# Editing a nanobody against an autophagy-related protein

The target is an autophagy-related protein: MKSSFKETHAFLKRKSESELIRAQYPDRIPIICERAENSDIAEIDKIKYMVPYDLTVGQFAYVIRKRIKLESQKALFIFIDEILPPAGGLMSAIYAEHRDQDGFLYVKYSGENTFGAA

The starting nanobody, numbered sequentially along its chain: QVQLVESGGGLVQPGGSLRLSCAASGFTTGNIISAWFRQAPGKEREGVSWLDSDNGSTTYVDSVKDRFTISRHNANNTVYLQMNMLKPEDTAIYYCAARDGWIHIGSNDNLAYWGQGTQVTVSS

Backbone model:
Amino acid sequence: MKSSFKETHAFLKRKSESELIRAQYPDRIPIICERAENSDIAEIDKIKYMVPYDLTVGQFAYVIRKRIKLESQKALFIFIDEILPPAGGLMSAIYAEHRDQDGFLYVKYSGENTFGAA
Amino acid sequence: QVQLVESGGGLVQPGGSLRLSCAASGFTTGNIISAWFRQAPGKEREGVSWLDSDNGSTTYVDSVKDRFTISRHNANNTVYLQMNMLKPEDTAIYYCAARDGWIHIGSNDNLAYWGQGTQVTVSS
């Protein structure tokens, strides 16, 4: 199994990083986006994203799709806390409700619409 | 305010060594992409070396590979370029540059921050 950002970085370091980047960009939210463990989809090259408050889930998914060069006929699913949010939802609203204690919003992407099928 | 200040340049004989320093202040993130660039008289500025502080990855242009080493000392927030086996062709103004390592969606301001430059002259 691949080690996640949370598994490879101490909580205090993660919290310090989120506080520092948010102080520099207070009109944005910090997202950690990684591939879901059991997905057959390509791994993303960068996991750290700063997004504006008005960005939707669908818009974020489009950015992820482009970065992994996913073919147009292949599905991409975005999960937060193992829940599949609606594409029209705001990432900022999700951040307000689901942000981690370290200050990041953790997002997983998958080629399947079921999270955590291990 | 982000500020980068280079030091360590000077005059050195061929085959000699110099260590350039880049002191950084004003960054609010721990993940930084650091780089050294150089510009010789009459030439365009070229990249020399890059360091990603998040994973420790380093990259070098072929002409300096195995002679130059980029490194970072986190305690004093300083990036170094150790330059060994210097040649007259290495004569240039050396600039440090840095940016945060985050992807900023919906922004065109992924600009690097630049230092003032430090002169390196390799001459007999």
């Amino acid at each position: 199994m691949k080690s996640s950002f949370k598994e490879t970085h101490a909580f205090l370091k993660r919290k310090s990083e989120s506080e520092l980047i948010r102080a520099q960009y207070p009109d944005r939210i910090p997202i950690i986006c990684e591939r879901a463990e059991n997905s057959d989809i390509a791994e993303i090259d960068k996991i750290k994203y700063m997004v504006p408050y008005d960005l939707t889930v669908g818009q974020f998914a489009y950015v992820i799709r482009k970065r992994i060069k996913l073919e147009s006929q292949k599905a991409l699913f975005i999960f937060i806390d193992e829940i599949l949010p609606p594409a029209g939802g705001l990432m900022s609203a999700i951040y307000a409700e689901h942000r981690d204690q370290d200050g990041f919003l953790y997002v997983k992407y998958s080629g399947e619409n079921t999270f955590g099928a291990a | 305010q982000v500020q980068l200040v280079e030091s360590g340049g000077g005059l050195v004989q061929p085959g000699g060594s110099l260590r350039l320093s880049c002191a950084a202040s004003g960054f609010t993130t721990g993940n930084i992409i650091s780089a050294w660039f150089r510009q010789a008289p009459g030439k365009e500025r070229e990249g020399v070396s890059w360091l990603d502080s998040d994973n420790g990855s380093t990259t070098y242009v072929d002409s300096v590979k195995d002679r130059f080493t980029i490194s970072r000392h986190n305690a004093n927030n300083t990036v170094y370029l150790q330059m060994n086996m210097l040649k007259p062709e290495d004569t240039a103004i050396y600039y440090c540059a840095a940016r945060d390592g985050w992807i900023h969606i919906g922004s065109n301001d992924n600009l690097a921050y630049w230092g003032q430059g430090t002169q390196v002259t390799v001459s007999s």

All structures and binding effects described here are predicted by computation; none has been measured in a laboratory.

## The CDR3 loop

The first candidate carries p.Trp102Asp. The binder's Trp102 hydrogen-bonds to target Glu17 and nestles among Ile21, Pro30, Lys48, Tyr49, Met50 and Phe104. This variant is predicted to engage the target less strongly than the starting design, which remains the reference. No reliable pose emerges, so new contacts cannot be read. A small, charged carboxylate is probably a poor substitute for an indole in this largely hydrophobic pocket.

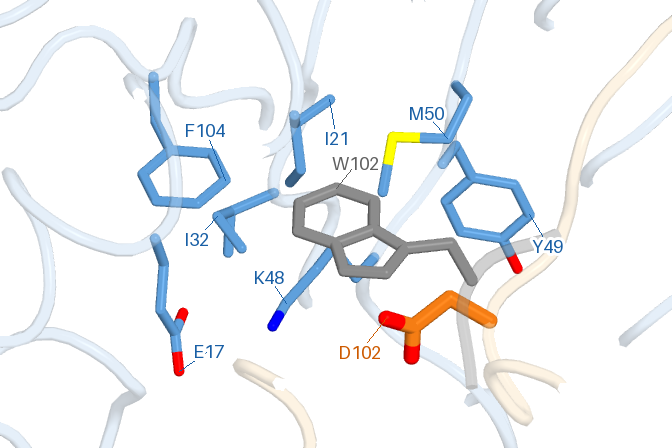
Edit p.Trp102Asp near target Glu17, Ile21 and Phe104, with the old side chain gray, the new one orange and target residues blue. These views use one predicted model apiece and draw its polar contacts as dashes; the text goes by what most predictions agree on, which may be fewer bonds.

Next, p.Leu111Met alters a CDR3 residue that makes no lasting contact with the target. The computed call is favorable, and this candidate becomes the reference. The methionine makes no lasting contact either, so the interface does not explain the gain.

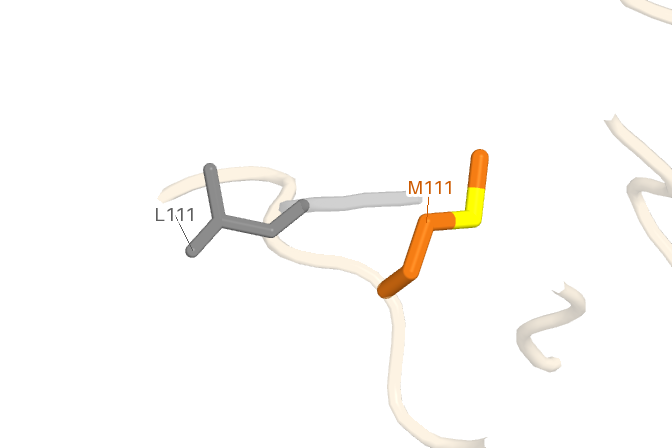
Edit p.Leu111Met, with no target residue close enough to be drawn.

## CDR1 and the target helix

In p.Phe27Tyr/p.Thr29Lys, the binder's Phe27 has no stable partner on the target, and Thr29 grazes target Glu17 and Leu20. The predicted annotation is affinity-neutral, and the reference stands. Tyr27 remains unengaged, while Lys29 only brushes Leu20 and forms no salt bridge with Glu17.

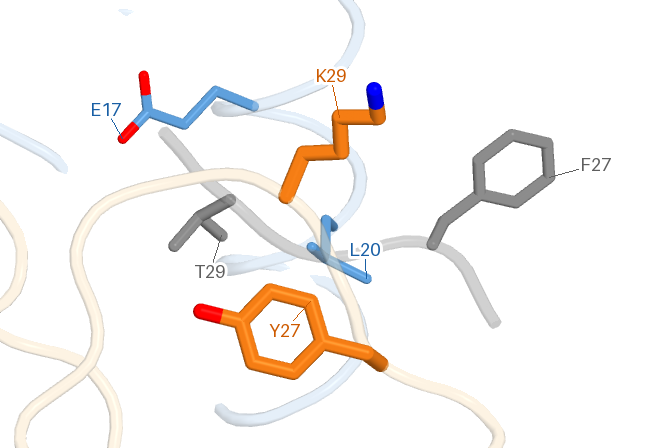
Edits p.Phe27Tyr/p.Thr29Lys beside target Glu17 and Leu20.

The pair p.Thr28Ile/p.Thr29Val replaces binder threonines that lightly touch target Leu20 and, for Thr29, Glu17. The expected consequence is preserved binding, so neither edit is kept. Val29 settles against target Glu17, Leu20 and Ile21, and binder Phe27 reaches Leu20, but Ile28 has no consistent contact. Added contacts need not improve a design.

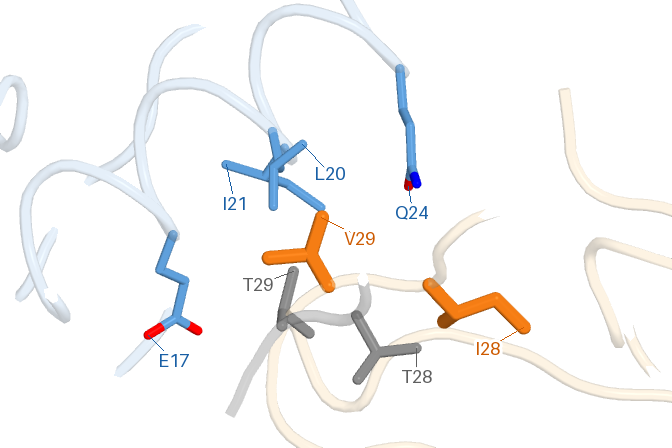
Edits p.Thr28Ile/p.Thr29Val beside target Glu17, Leu20, Ile21 and Gln24.

## The flanks of the CDR3 core

With p.Asp100Ile/p.Gly106Leu, both ends of the binder's central stretch change. Asp100 rests on target Ile21 and hydrogen-bonds to Tyr25, while Gly106 skims Arg28. The modelled hold is looser, and the reference stays. Ile100 still meets Ile21 but cannot make the side-chain hydrogen bond. Leu106 reaches target Leu55, and binder Ile105 exchanges target Phe60 for Pro52. Either the lost bond or this shift could be responsible.

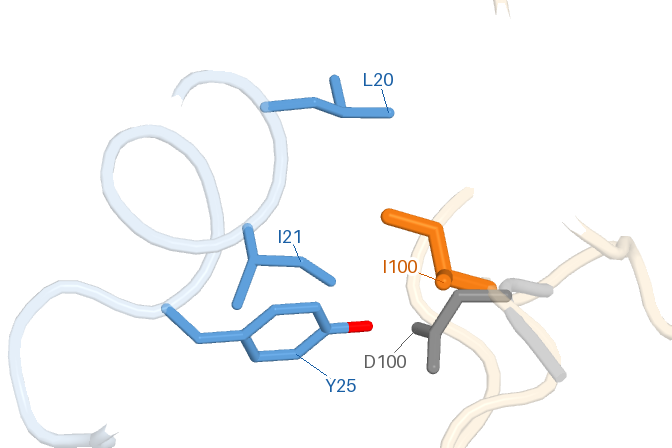
Edit p.Asp100Ile near target Leu20, Ile21 and Tyr25.

## Around target Lys46, Lys48 and Arg28

The candidate p.Thr28Ile/p.Asn31Asp changes the binder's Thr28, in faint contact with target Leu20, and Asn31, in faint contact with Glu17 and Lys48. It is predicted to engage the target more strongly than the reference and takes its place. Ile28 still only grazes Leu20, whereas Asp31 forms a salt bridge with Lys48, and binder Asp54 gains one with target Lys46. Matching these lysines with acids is the likely benefit, although neither edit is tested alone.

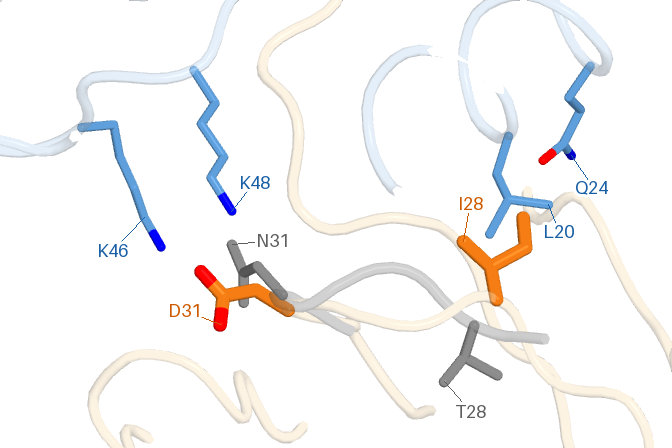
Edits p.Thr28Ile/p.Asn31Asp with target Leu20, Gln24, Lys46 and Lys48.

Back in CDR3, p.Gly106Asn/p.Ser107Gly replaces residues that both skim target Arg28. The computed call is favorable, and both edits carry forward. Asn106 makes a backbone hydrogen bond to Arg28, while Gly107 stays in light contact. Asparagine and glycine both tolerate unusual backbone angles, so together they may help the loop turn here.

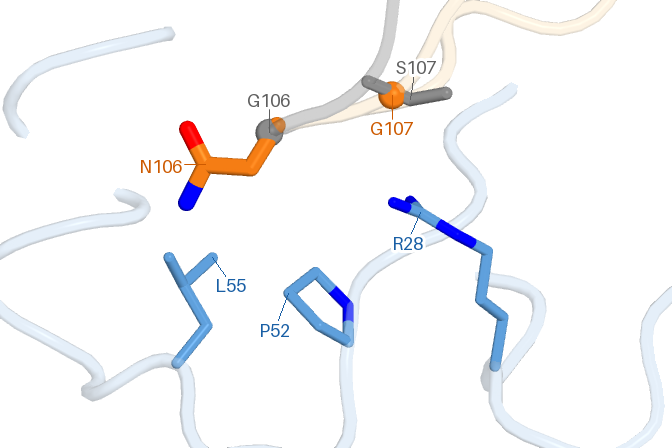
Edits p.Gly106Asn/p.Ser107Gly near target Arg28, Pro52 and Leu55.

In p.Gly30Asp/p.Asn55Thr, the binder's Gly30 brushes target Glu17 and Lys48, and Asn55 in CDR2 has no lasting contact. The predicted annotation is affinity-enhancing, making this the new reference. Asp30 finds no stable partner, and Thr55 merely grazes target Asp45 and Lys46. The benefit may be indirect: binder Ile28 now meets target Ser16, Thr29 leans on Glu17, and Asp31 adds a salt bridge to Lys46.

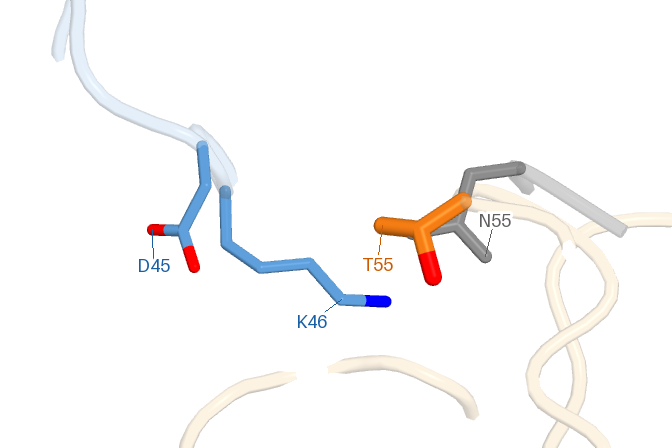
Edit p.Asn55Thr beside target Asp45 and Lys46.

## The CDR3 core and its pockets

The next candidate is p.Asp100Gly/p.Ile103Arg. The binder's Asp100 contacts target Ile21 and Tyr25. Ile103 lies against target Lys46, Tyr49 and Arg67, and its backbone pairs with Lys48 and Met50. The expected consequence is greatly weakened binding, and the reference stands. Gly100 loses its contacts, and binder Gly101 loses a backbone hydrogen bond to Lys46. Arg103 keeps the backbone pairing but brings positive charge close to Arg67. Repulsion and lost contacts plausibly both contribute.

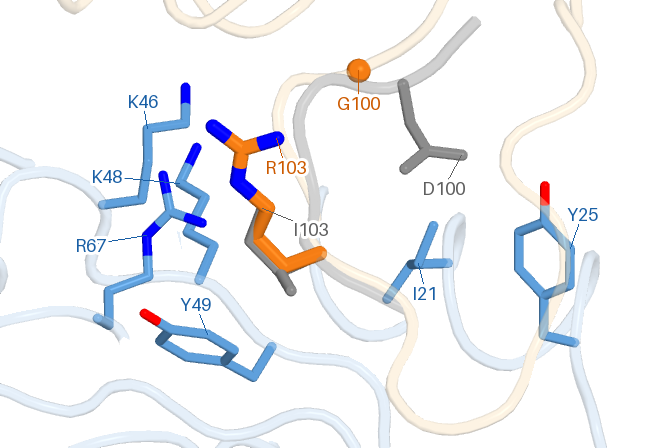
Edits p.Asp100Gly/p.Ile103Arg with target Ile21, Tyr25, Lys46 and Arg67.

The pair p.Ile28Gly/p.Trp102Asn removes the binder's Ile28 from target Ser16, Glu17 and Leu20, and Trp102 from its pocket, which in this reference includes Ile32. The modelled hold is much looser, so neither edit is kept. Gly28 just grazes Leu20, and Asn102 touches only Lys48 and Met50. Binder Asp30 gains a salt bridge to target Lys13, but Asp31 loses its own to Lys48. The underfilled pocket is probably a major cost.

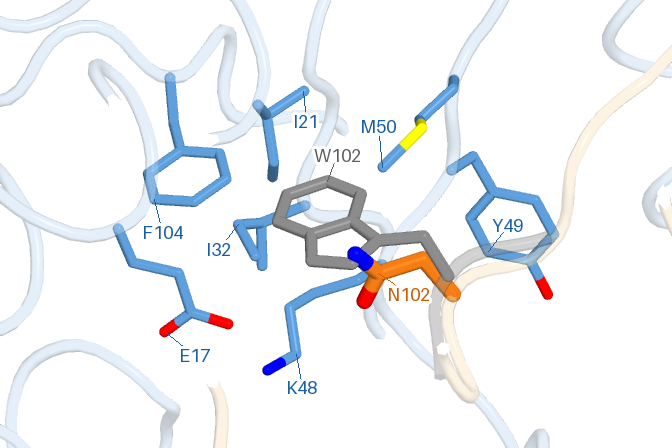
Edit p.Trp102Asn among target Glu17, Ile21, Ile32, Lys48, Met50 and Phe104.

In p.Trp102Val/p.Ile105Met, the tryptophan changes along with binder Ile105, which fills a second pocket of target Tyr49, Val51, Leu55, Phe60 and Val63 and makes backbone hydrogen bonds to Arg28 and Met50. This variant is predicted to engage the target far less strongly, leaving the reference in place. Val102 reaches Ile21 but not Glu17, Pro30, Ile32 or Phe104. Met105 loses Leu55 and the Arg28 bond. Both replacements are hydrophobic, which suggests that size and shape matter too.

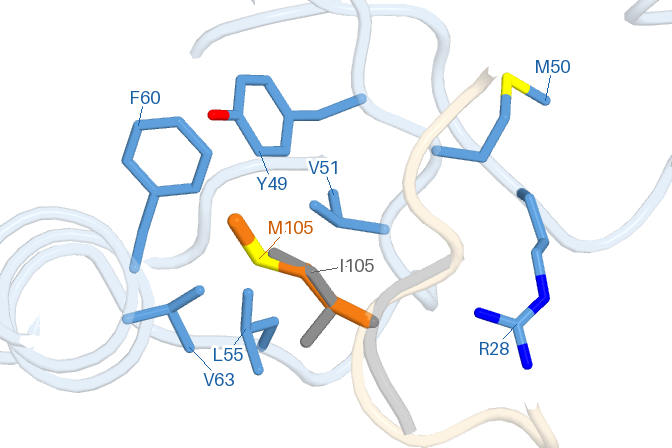
Edit p.Ile105Met among target Arg28, Tyr49, Val51, Leu55, Phe60 and Val63.

The candidate p.Asp54Trp/p.Trp102Ser changes the same tryptophan and the binder's Asp54, a salt-bridge partner of target Lys46. The computed call is strongly unfavorable, and the reference stays. Trp54 lies against target Lys46 and Ile47 and hydrogen-bonds to the Asp45 backbone, while Ser102 retains only Lys48 and Met50. These new surface contacts apparently cannot repay the lost salt bridge and vacated pocket.

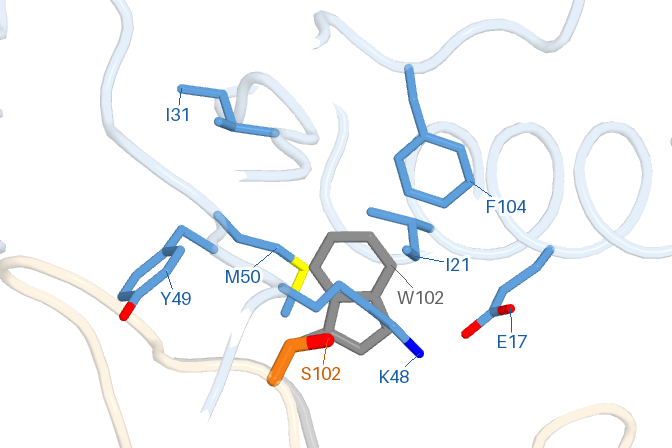
Edit p.Trp102Ser among target Glu17, Ile21, Ile31, Tyr49 and Phe104.

With p.Ile103Gly/p.Ile105Val, both isoleucines shrink: one lies by target Lys46, Tyr49 and Arg67, the other in the second pocket. The predicted annotation is affinity-reducing, and the pair is dropped. Their backbone hydrogen bonds survive, but Gly103 has no side chain to bury, and Val105 loses Tyr49 and Phe60 while touching Pro52. Binder Trp102 also loses its bond to target Glu17. Backbone pairing seems to need side-chain packing alongside it.

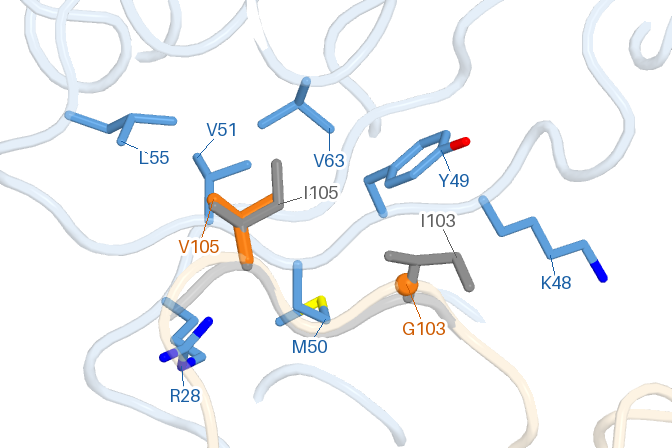
Edits p.Ile103Gly/p.Ile105Val with target Lys48, Tyr49, Met50, Val51, Leu55 and Val63.

## The rim of the interface

The pair p.Ile28Leu/p.Tyr113Asn alters the binder's Ile28, against target Ser16, Glu17 and Leu20, and Tyr113, hydrogen-bonded to Gln24. The expected consequence is weakened binding, so the reference stands. Leu28 only brushes Leu20, Asn113 makes no lasting contact, and binder Asp31 loses its bridge to target Lys46. Leucine's different branching and asparagine's shorter reach may each play a part.

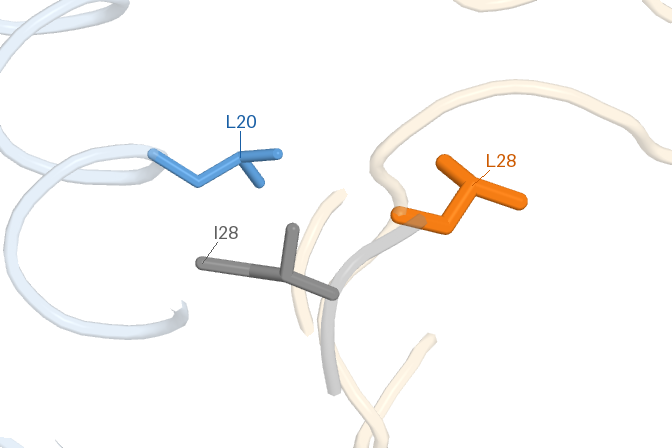
Edit p.Ile28Leu near target Leu20, with the old binder laid onto the new pose.

Alone, p.Asn106Gly restores the original residue where the binder's Asn106 makes a backbone hydrogen bond to target Arg28. The modelled hold is looser, and the asparagine stays. Gly106 keeps that bond, so it cannot explain the difference, but binder Gly101 loses its bond to target Lys46. Asparagine may steady the loop where glycine leaves it too flexible.

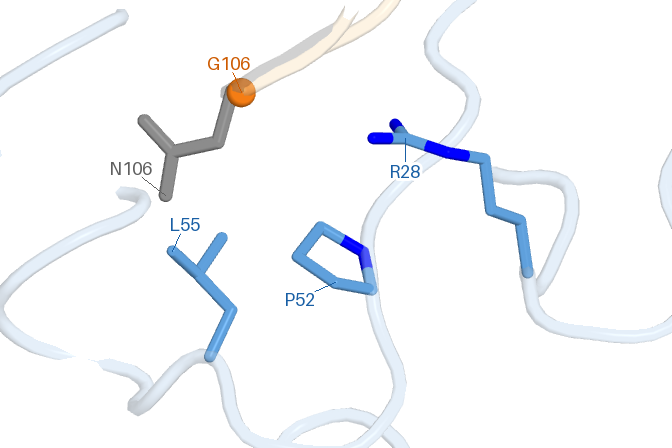
Edit p.Asn106Gly near target Arg28, Pro52 and Leu55.

In p.His104Ser/p.Asn106Gly, that same reversion joins an edit to binder His104, whose ring rests against target Tyr25 and Met50. This variant is predicted to engage the target far less strongly than the reference and is set aside. Ser104 only skims Arg28 and Met50, Gly106 loses the Arg28 bond, and binder Ile28, Asp31 and Asp100 shed contacts. The drop exceeds that of p.Asn106Gly alone, suggesting that the histidine ring helps seat the loop.

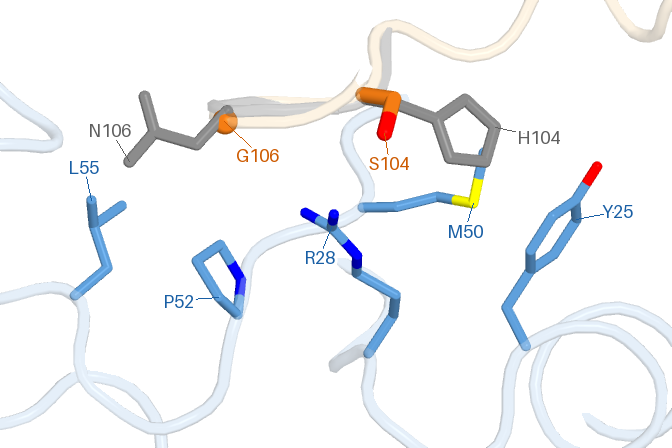
Edits p.His104Ser/p.Asn106Gly with target Tyr25, Arg28, Met50, Pro52 and Leu55.

The candidate p.Ile28Pro/p.His104Ser again takes the histidine from target Tyr25 and Met50, and also takes Ile28 from Ser16, Glu17 and Leu20. The computed call is unfavorable, and the reference stays. Pro28 retains only Leu20, and Ser104 again loses Tyr25. Reduced packing at either site could account for the result.

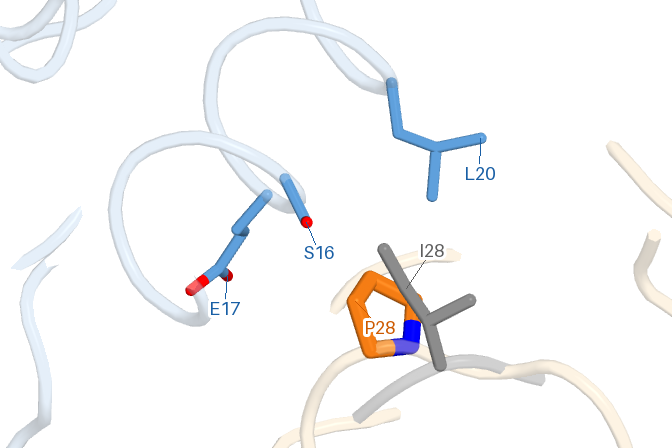
Edit p.Ile28Pro beside target Ser16, Glu17 and Leu20.

## The whole interface

The best design is the reference established by p.Gly30Asp/p.Asn55Thr, which also carries p.Thr28Ile/p.Asn31Asp/p.Gly106Asn/p.Ser107Gly/p.Leu111Met. It is predicted to bind far better than the starting nanobody, and its modelled interface is confident.

Its sequence is: QVQLVESGGGLVQPGGSLRLSCAASGFITDDIISAWFRQAPGKEREGVSWLDSDTGSTTYVDSVKDRFTISRHNANNTVYLQMNMLKPEDTAIYYCAARDGWIHINGNDNMAYWGQGTQVTVSS

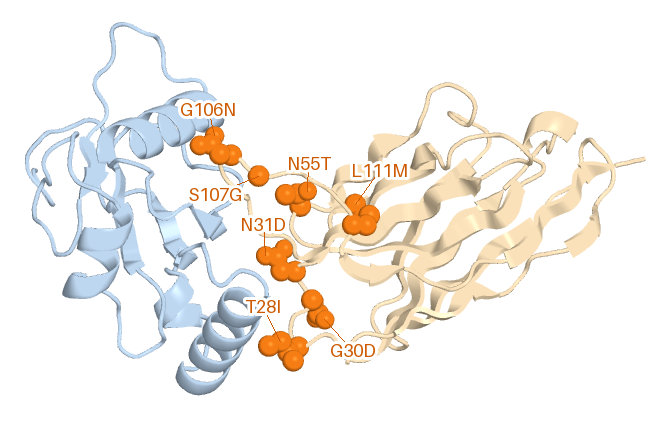
The final complex, with the target pale blue, the binder pale orange and side chains that differ from the start as orange spheres.

The predictions favor a CDR3 that pairs its backbone with target Lys48 and Met50 while filling both hydrophobic pockets. On the binder, that means a large aromatic at 102, here tryptophan, and branched aliphatic side chains at 103 and 105, here isoleucines. Asp100 and His104 against target Tyr25, and asparagine at 106, appear to support this core.

At the edges, the predictions favor acidic binder residues at 31, 52 and 54 facing target Lys46 and Lys48, with Ile28 against the helix and Tyr113 reaching Gln24. Most of these preferences rest on paired edits or modelled contacts, so individual contributions remain uncertain. They argue against shrinking the pocket-filling side chains, placing positive charge beside target Arg67, and giving up polar contacts for hydrophobic bulk at the rim.